# Substitutions in a Minibinder Against a Transposase-Like Domain

The target is the ISXO2-like transposase domain-containing protein from *Trichuris suis*.

Target sequence: MTLEWYFLNIRDEESAAAFLREKRVFHRERSCLSCHQQMQLGSRRPNGSPQWRCTNKACRARISARTGTWFEGSRNRLSLRKAIGLILAWSDKMSSMRFCKKHLRLDNSVTVRWNRHLRAVAAQAVGEVSHPIGGPSKTIELDETLFCRRKFNRGRQYGRRQWVFGGTCRETGESFVELVENRSAATLLPIVLRHVRPGTTIVTDGWRAYRCVGHGAIQRSQQIKRARHGKKVKSERG

Starting binder sequence: MRRRSRLRRRRSRRMLRILKRIKRRYLPNIPDQLFSSSDFDDSRSPDHVKHGLKLIEILEEVDDDDDDD

The predicted pose of the binder on its target:
Amino acid sequence: MTLEWYFLNIRDEESAAAFLREKRVFHRERSCLSCHQQMQLGSRRPNGSPQWRCTNKACRARISARTGTWFEGSRNRLSLRKAIGLILAWSDKMSSMRFCKKHLRLDNSVTVRWNRHLRAVAAQAVGEVSHPIGGPSKTIELDETLFCRRKFNRGRQYGRRQWVFGGTCRETGESFVELVENRSAATLLPIVLRHVRPGTTIVTDGWRAYRCVGHGAIQRSQQIKRARHGKKVKSERG
Amino acid sequence: MRRRSRLRRRRSRRMLRILKRIKRRYLPNIPDQLFSSSDFDDSRSPDHVKHGLKLIEILEEVDDDDDDD
Repeated sequence: MTLEWYFLNIRDEESAAAFLREKRVFHRERSCLSCHQQMQLGSRRPNGSPQWRCTNKACRARISARTGTWFEGSRNRLSLRKAIGLILAWSDKMSSMRFCKKHLRLDNSVTVRWNRHLRAVAAQAVGEVSHPIGGPSKTIELDETLFCRRKFNRGRQYGRRQWVFGGTCRETGESFVELVENRSAATLLPIVLRHVRPGTTIVTDGWRAYRCVGHGAIQRSQQIKRARHGKKVKSERG
Repeated sequence: MRRRSRLRRRRSRRMLRILKRIKRRYLPNIPDQLFSSSDFDDSRSPDHVKHGLKLIEILEEVDDDDDDD
């Protein structure tokens, strides 16, 4: 689904709501909690906020279409049409303040807030995927780096510096990354055991490798090599 | 000093490659996940979300050439 498709097909709140209903983000059907008759999706005004309305005129119950969805609460101030467009632009790495202002007519504060909402979704997705990588005949390169924030902003959740530890499989491109308090063996070795399959050849930057290698459980389950200008240690290979 | 500088350059490039691969693998799929399912639940523990947000901020900085290092 592209931004071109979006601009052609999601033209108003009604079409935005229909799209979200088709994708099962909104309920496809809803029964009234009071009288149990079927509700219809509509709005009070043309292009207004979508609502479920009870078909029983004696009841007249209404429920926002956003209730029970990701779009409720703090995310309900942005129209659905603009929210869908922002999400698609964000997916394409085009959700800059300039782009969103020009093409979606969003104030900068809205764009900043929604990029934060979308980062939270991405963070949850990345944090929930836990799949070991590597295996026999595979090589994983490990690295740890002290990351400094680029900007000085109020309200930072963590300090200016953050240790990051990760690995990547040369053969498959599969990777993992975790934030860590430090680069001690006690911190890094459990992470390796969780993310790296047995039988993997591990390549490191030497002095960090010696701390990880010093624990017998990893040495027995993995082939560990020190990276020296691409040269491999013969004794580890045979 | 030269040896340390060379090792730091390789380490930085390796981490950047790791972060780019993570970003490419997981971030293009978010719109489909957001549109196709109620599986996302952002009412989860605030600490879990905070940890992931720090990671995403780092991932976003990888594509910028404006690095304070």

All structures here are models, and every verdict on binding comes from computed interface scores, not from laboratory measurement.

## H51->Q

The first candidate carried H51->Q in helix 3 of the binder, and its predicted affinity was about the same as that of the starting design, which remained the incumbent. H51 had packed against the target's L179, whereas Q51 only grazed it. Two contacts elsewhere also disappeared: the salt bridge from binder R25 to target E174, and the hydrogen bond from the backbone of binder D41 to target Q124. Glutamine is polar and gains little from a leucine, but the flat result suggests that H51 had not been contributing much there either.

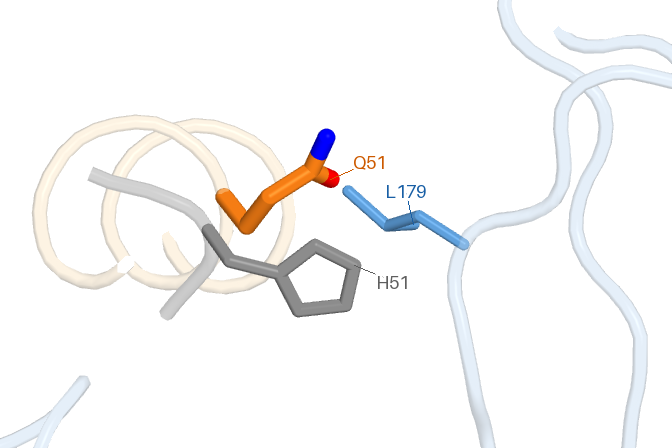
H51->Q in close-up, with the old side chain in gray, the new one in orange and target residue L179 in blue. Only one of the repeated predictions is pictured each time, with dashes for its possible hydrogen bonds; the text goes by what most predictions agree on, which may be fewer bonds.

## L7->Y

With L7->Y, near the start of helix 1, the modelled interface was essentially unchanged, and the incumbent stayed in place. L7 had no steady contact with the target, and Y7 managed only a light touch on target K231. Elsewhere, binder L34 picked up packing against target V121. A larger aromatic side chain probably brings little when there is so little target surface within its reach.

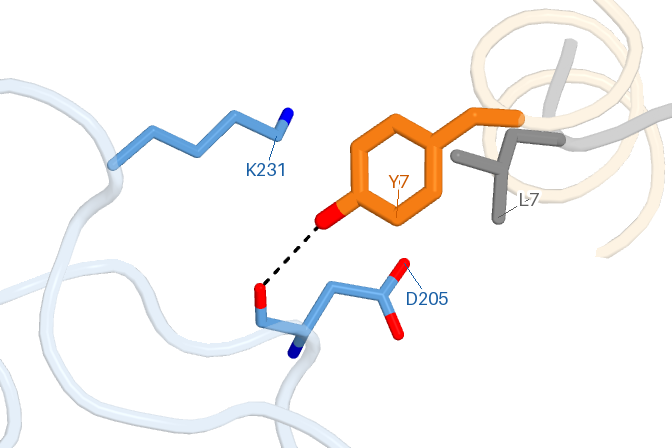
L7->Y in close-up, with target residues D205 and K231.

## I22->P

The substitution I22->P, in the middle of helix 1, was predicted to impair binding, so the incumbent was kept. I22 had packed on target S175, F176 and V177, a largely hydrophobic stretch of strand. P22 could not be placed with confidence in the model, so its own contacts cannot be read. The likely reason lies in the binder: proline has no backbone N-H to offer and tends to disrupt a helix, which would disturb the surface that presents this position.

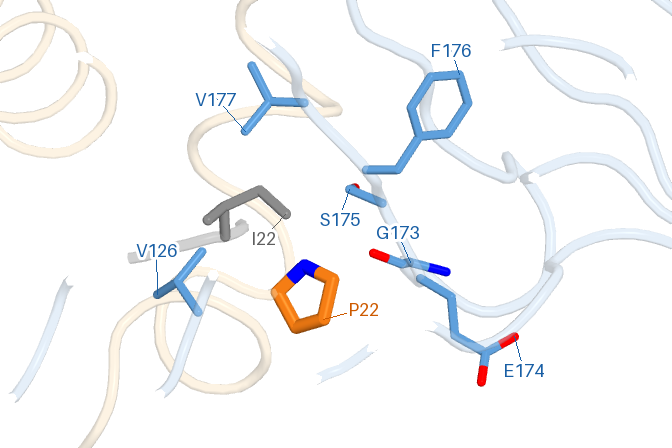
I22->P in close-up, the variant laid onto the earlier design's pose, with target residues V126, G173, E174, S175, F176 and V177.

## R6->F

Replacing a charged residue with an aromatic one, R6->F left predicted affinity about where it was, and the incumbent did not change. Neither R6 nor F6 held a steady contact with the target. Around them, binder L34 gained packing on target V121, while the R25 salt bridge with target E174 and the packing of H51 on target L179 were lost. As position 6 seems to lie outside the working interface, its chemistry may simply matter little.

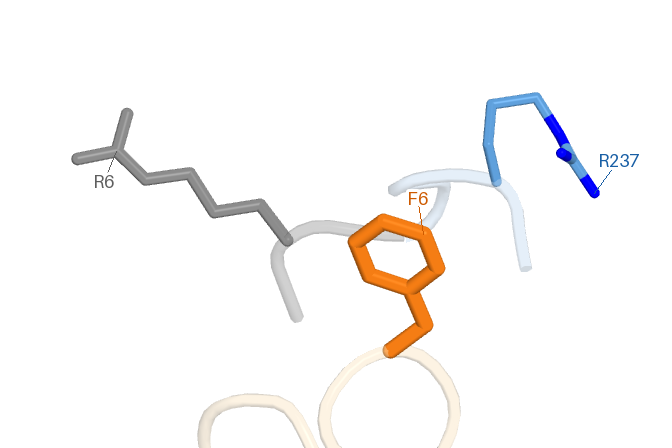
R6->F in close-up, the old binder laid onto the new pose, with target residue R237.

## R14->M + L53->F + E60->S

This candidate combined R14->M in helix 1 with L53->F and E60->S in helix 3. It was predicted to bind about as well as the incumbent, which was retained.

R14 had packed on target E141 and D143, formed a salt bridge with E141 and hydrogen-bonded through its side chain to the backbone of L142. M14 kept only the packing. F53 held L53's contacts with target R119 and A120 and added R116. S60 lost the salt bridge that E60 had made with target R119. The D41 backbone hydrogen bond to target Q124 also went. The wider reach of F53 may have offset the lost polar contacts, but the three effects cannot be separated.

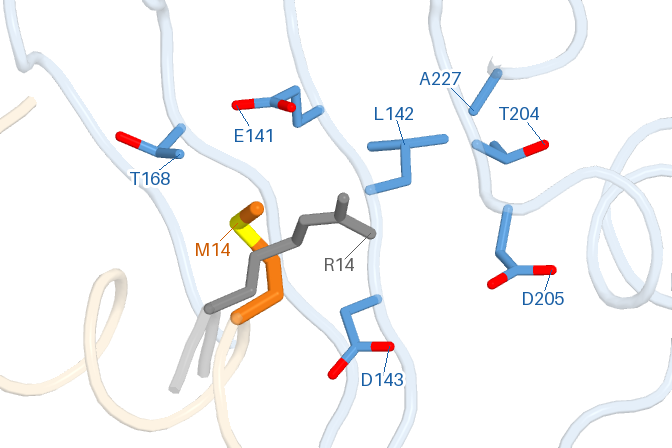
R14->M in close-up, with target residues E141, L142, D143, T168, T204, D205 and A227.

## D39->G

The modelled interface improved with D39->G, in the loop between helices 2 and 3, and this candidate became the new incumbent. The contacts do not explain why. Neither D39 nor G39 steadily touched the target, and the one recorded change elsewhere was a loss, that of the salt bridge between binder R25 and target E174. Glycine is more flexible than aspartate and carries no charge, so the benefit may come through the loop itself, though nothing in the contacts confirms it.

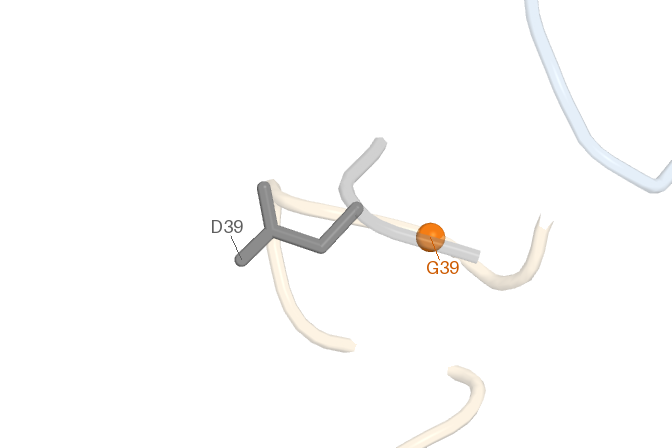
D39->G in close-up, with no target residue near enough to be drawn.

## R44->Q + L59->I

On the incumbent with G39, R44->Q in the loop before helix 3 was paired with L59->I within that helix. Predicted affinity hardly moved, and the incumbent stood.

R44 had packed on target Q124 and formed a salt bridge with target E128. Q44 kept the packing but, being neutral, could not keep the salt bridge. L59 had only brushed target V126, and I59 had no steady contact. Elsewhere, binder E60 packed on target R119 and D65 formed a salt bridge with target R150, while M15 lost its backbone hydrogen bond to D143, L55 its packing on V126, and E57 its salt bridge with R149. These gains and losses may roughly have cancelled.

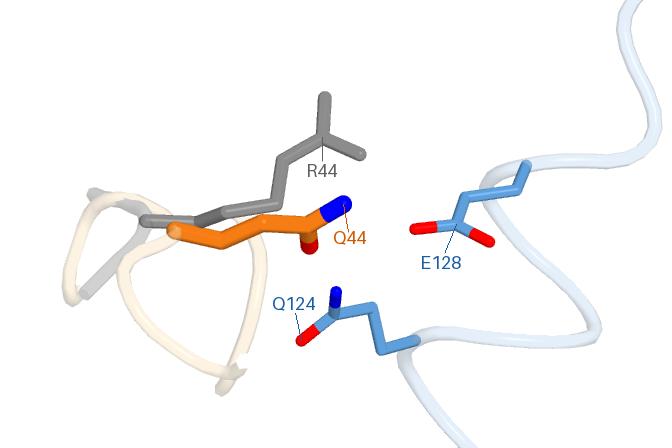
R44->Q in close-up, with target residues Q124 and E128.

## R25->K + L55->E

Together, R25->K in helix 1 and L55->E in helix 3 were predicted to weaken binding, and the incumbent was kept.

The first swap preserved the positive charge: R25 had lightly touched target E174 and S175, and K25 lightly touched E174 alone. The second changed more. L55 had packed on target V126, V177 and L179, whereas E55 kept only L179. Binder L19 gained packing on V177 and E60 on R119, while H51 lost L179. A charged glutamate is a poor match for a patch of valines and leucine, which makes L55->E the likelier culprit, although the pair was not tested apart.

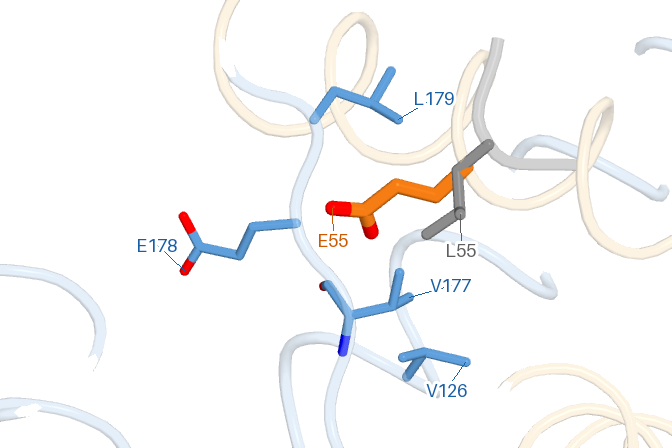
L55->E in close-up, with target residues V126, V177, E178 and L179.

## I22->F + V49->F + I56->L

Three hydrophobic swaps were made at once: I22->F in helix 1, with V49->F and I56->L in helix 3. The candidate was predicted to improve binding and became the incumbent.

F22 kept the contacts of I22 with target S175, F176 and V177, and added V126 and V129. V49 had touched nothing steadily, but F49 packed on target A120 and A123. L56 held on to R119, A122 and A123 while losing V126. Elsewhere, binder R8 packed on C148, L19 on V177, and R21 on T168 in place of G173; L53 lost R119 and L55 lost L179. The larger aromatic side chains probably covered more of the target's hydrophobic surface, but no single swap can claim the gain.

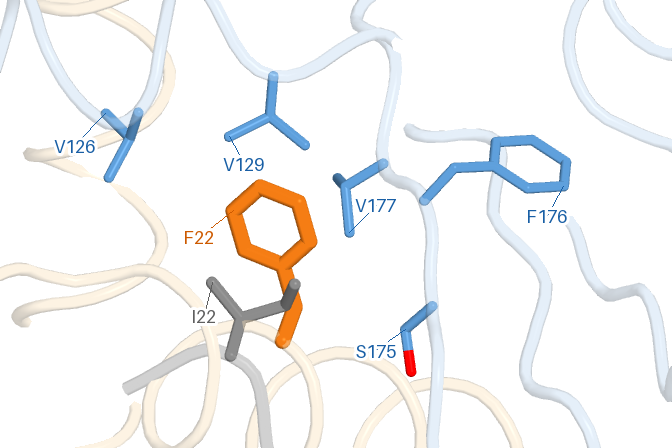
I22->F in close-up, with target residues V126, V129, S175, F176 and V177.

## R44->K + L55->N

For the candidate with R44->K and L55->N, predicted affinity was far lower, and the incumbent was unchanged.

R44 had packed on target Q124, and L55 on target V126 and V177. Neither K44 nor N55 could be placed confidently, so no replacement contacts can be described. R44->K keeps the positive charge, while L55->N puts a polar side chain where a hydrophobic one had faced two valines. That mismatch may account for much of the drop, but the pair leaves the shares unresolved.

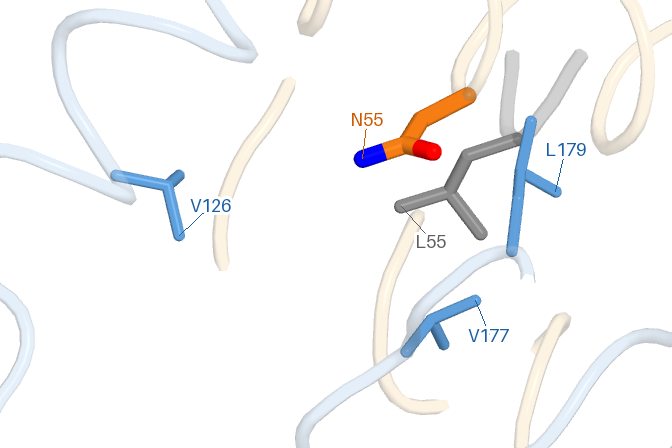
L55->N in close-up, with target residues V126, V177 and L179.

## K54->L

A single substitution in helix 3, K54->L, made the modelled interface deteriorate severely, and the incumbent was retained. Locally this is a surprise. K54 had packed on target L179, and L54 kept that contact while adding R149 and Q162. Farther away, binder Y26 lost its packing on target S175 and its side-chain hydrogen bond to that residue's backbone; R8 lost C148, and R21 gained G173. The losses at Y26 may be part of the story, but the contacts at position 54 itself do not explain the result.

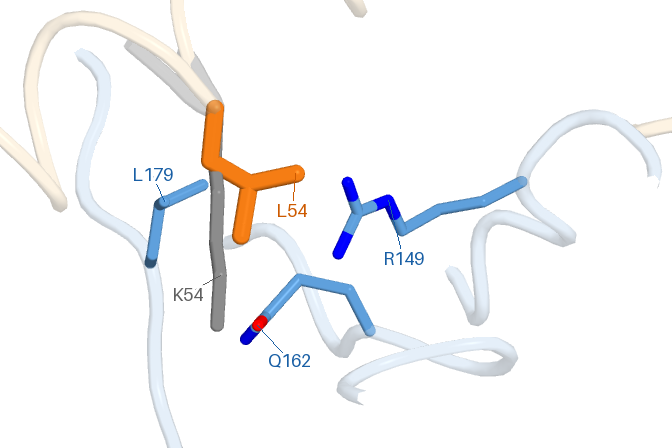
K54->L in close-up, with target residues R149, Q162 and L179.

## L7->Y, on the newer incumbent

Tried again, now beside F22, F49 and L56, L7->Y once more made no real difference to predicted affinity, and the incumbent remained. Neither L7 nor Y7 had a steady target contact. Binder L19 gained packing on target F147, while E61 lost its packing on F147 and R149. As before, the side chain probably has too little target surface nearby to matter.

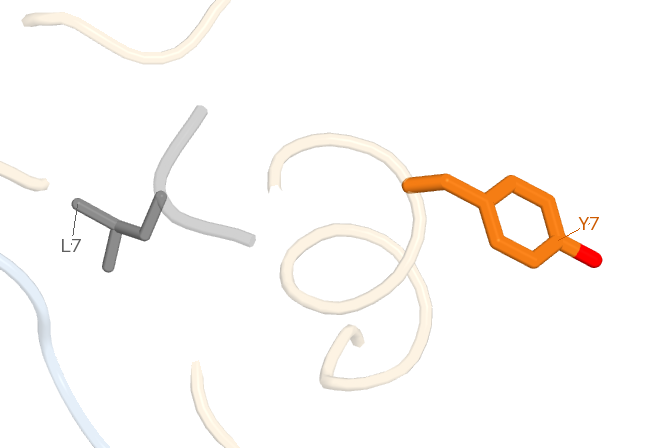
L7->Y in close-up, the old binder laid onto the new pose, with no target residue near enough to be drawn.

## R21->N

Predicted affinity was also nearly unchanged by R21->N in helix 1, so the incumbent held. R21 had packed on target T168, hydrogen-bonded to it, and made a side-chain hydrogen bond to the backbone of C169. N21 kept only the hydrogen bond to T168. Binder I18 gained packing on D143, and R8 lost C148. Asparagine is shorter but still polar, and the one hydrogen bond it preserved may have been enough.

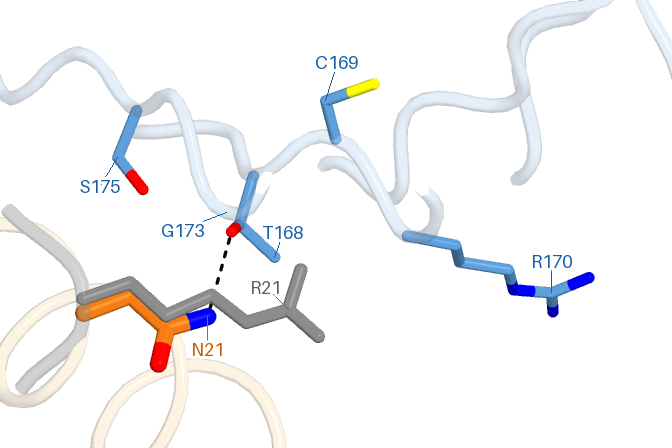
R21->N in close-up, with target residues T168, C169, R170, G173 and S175.

## L7->Y + I30->S

Here L7->Y was joined by I30->S, in the loop between helices 1 and 2. The pair was predicted to improve binding, and the candidate became the incumbent.

Y7 again had no steady contact. I30 had packed on target W90, V121 and A122, while S30 only skimmed S91, so the direct contacts do not explain the gain. Nearby, binder D32 formed a salt bridge with target K23, and P31 exchanged I87 for M1; L34 lost W70. R21 gained a side-chain hydrogen bond to the backbone of R170, and R8 lost C148. Since L7->Y alone had changed little on the same background, the improvement points to I30->S, alone or in combination with Y7.

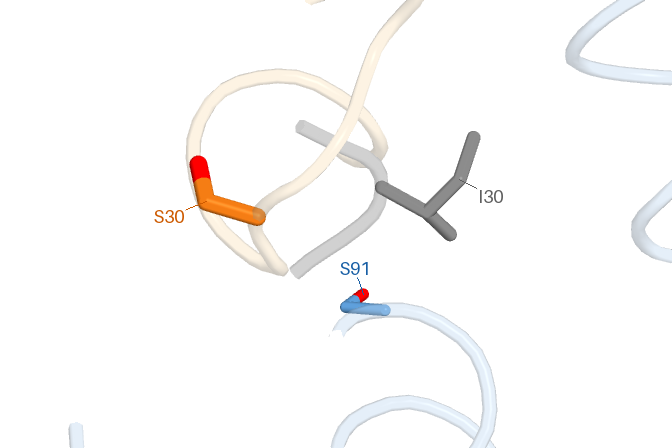
I30->S in close-up, the old binder laid onto the new pose, with target residue S91.

## R21->F + F22->A + Y26->F

Three helix 1 substitutions, R21->F, F22->A and Y26->F, were together predicted to impair binding badly, and the incumbent was kept.

F21 packed on target G173 but lost R21's hydrogen bonds to T168 and to the backbones of C169 and R170. A22 retained packing only on V177, giving up V126, V129, S175 and F176, though its backbone hydrogen-bonded to S175. F26 packed on V126 but lost Y26's packing on V129 and S175 and its hydrogen bond to the backbone of S175. Binder R25 also lost its salt bridge with E174. The candidate gave up both hydrophobic bulk and polar side chains, which plausibly explains the fall, but the shares of the three are unknown.

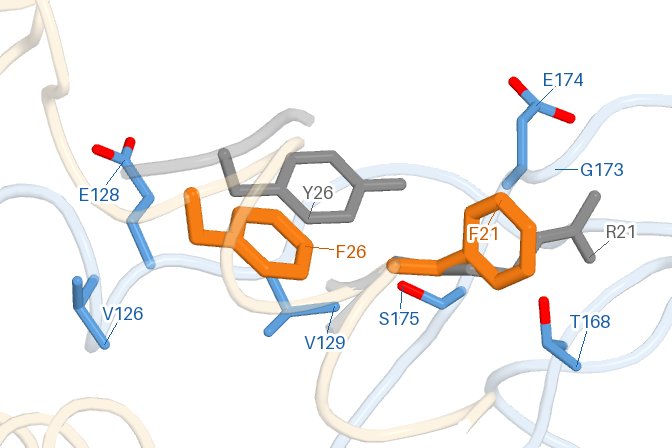
R21->F and Y26->F in close-up, with target residues V126, E128, V129, T168, G173, E174 and S175.

## The best design

The best design overall was the candidate with L7->Y + I30->S, which also carried D39->G, I22->F, V49->F and I56->L. It was predicted to bind far better than the starting design.

Final binder sequence: MRRRSRYRRRRSRRMLRILKRFKRRYLPNSPDQLFSSSGFDDSRSPDHFKHGLKLLEILEEVDDDDDDD

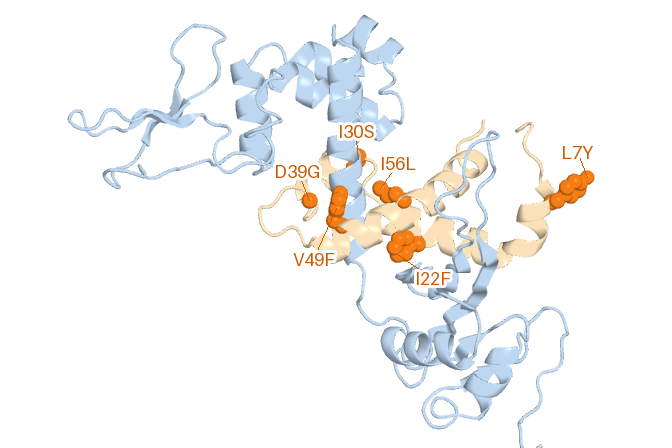
The whole final complex, with the target in pale blue, the binder in pale orange and the side chains that differ from the start as orange spheres.

## What this target wants from a binder

The predictions favor a large hydrophobic side chain at position 22, facing target V126, V129, S175, F176 and V177. Phenylalanine belonged to an improving trio, proline did worse, and alanine appeared in a trio that failed badly. Position 55 seems to want leucine against V126 and V177: both candidates with a polar replacement fell, though each carried a second change. F49 and L56, which face the target's alanine-rich helix, are supported only as part of the trio with F22.

Polar contacts need more caution. At position 21, arginine and asparagine scored alike, while phenylalanine appeared only in the failed trio; keeping a polar residue there, and tyrosine at 26, is the safer choice. Lysine at 54 is clearly favored over leucine, despite leucine's extra contacts. Losing a salt bridge was not reliably harmful: D39->G improved the prediction even as one disappeared.

Glycine at 39 and, less certainly, serine at 30 are favored in the loops, for reasons the contacts do not reveal. Positions 6 and 7 appear tolerant, as does 51 toward glutamine. What to avoid is proline within helix 1, polar side chains facing the valine patch, and the assumption that more contacts must mean stronger predicted binding.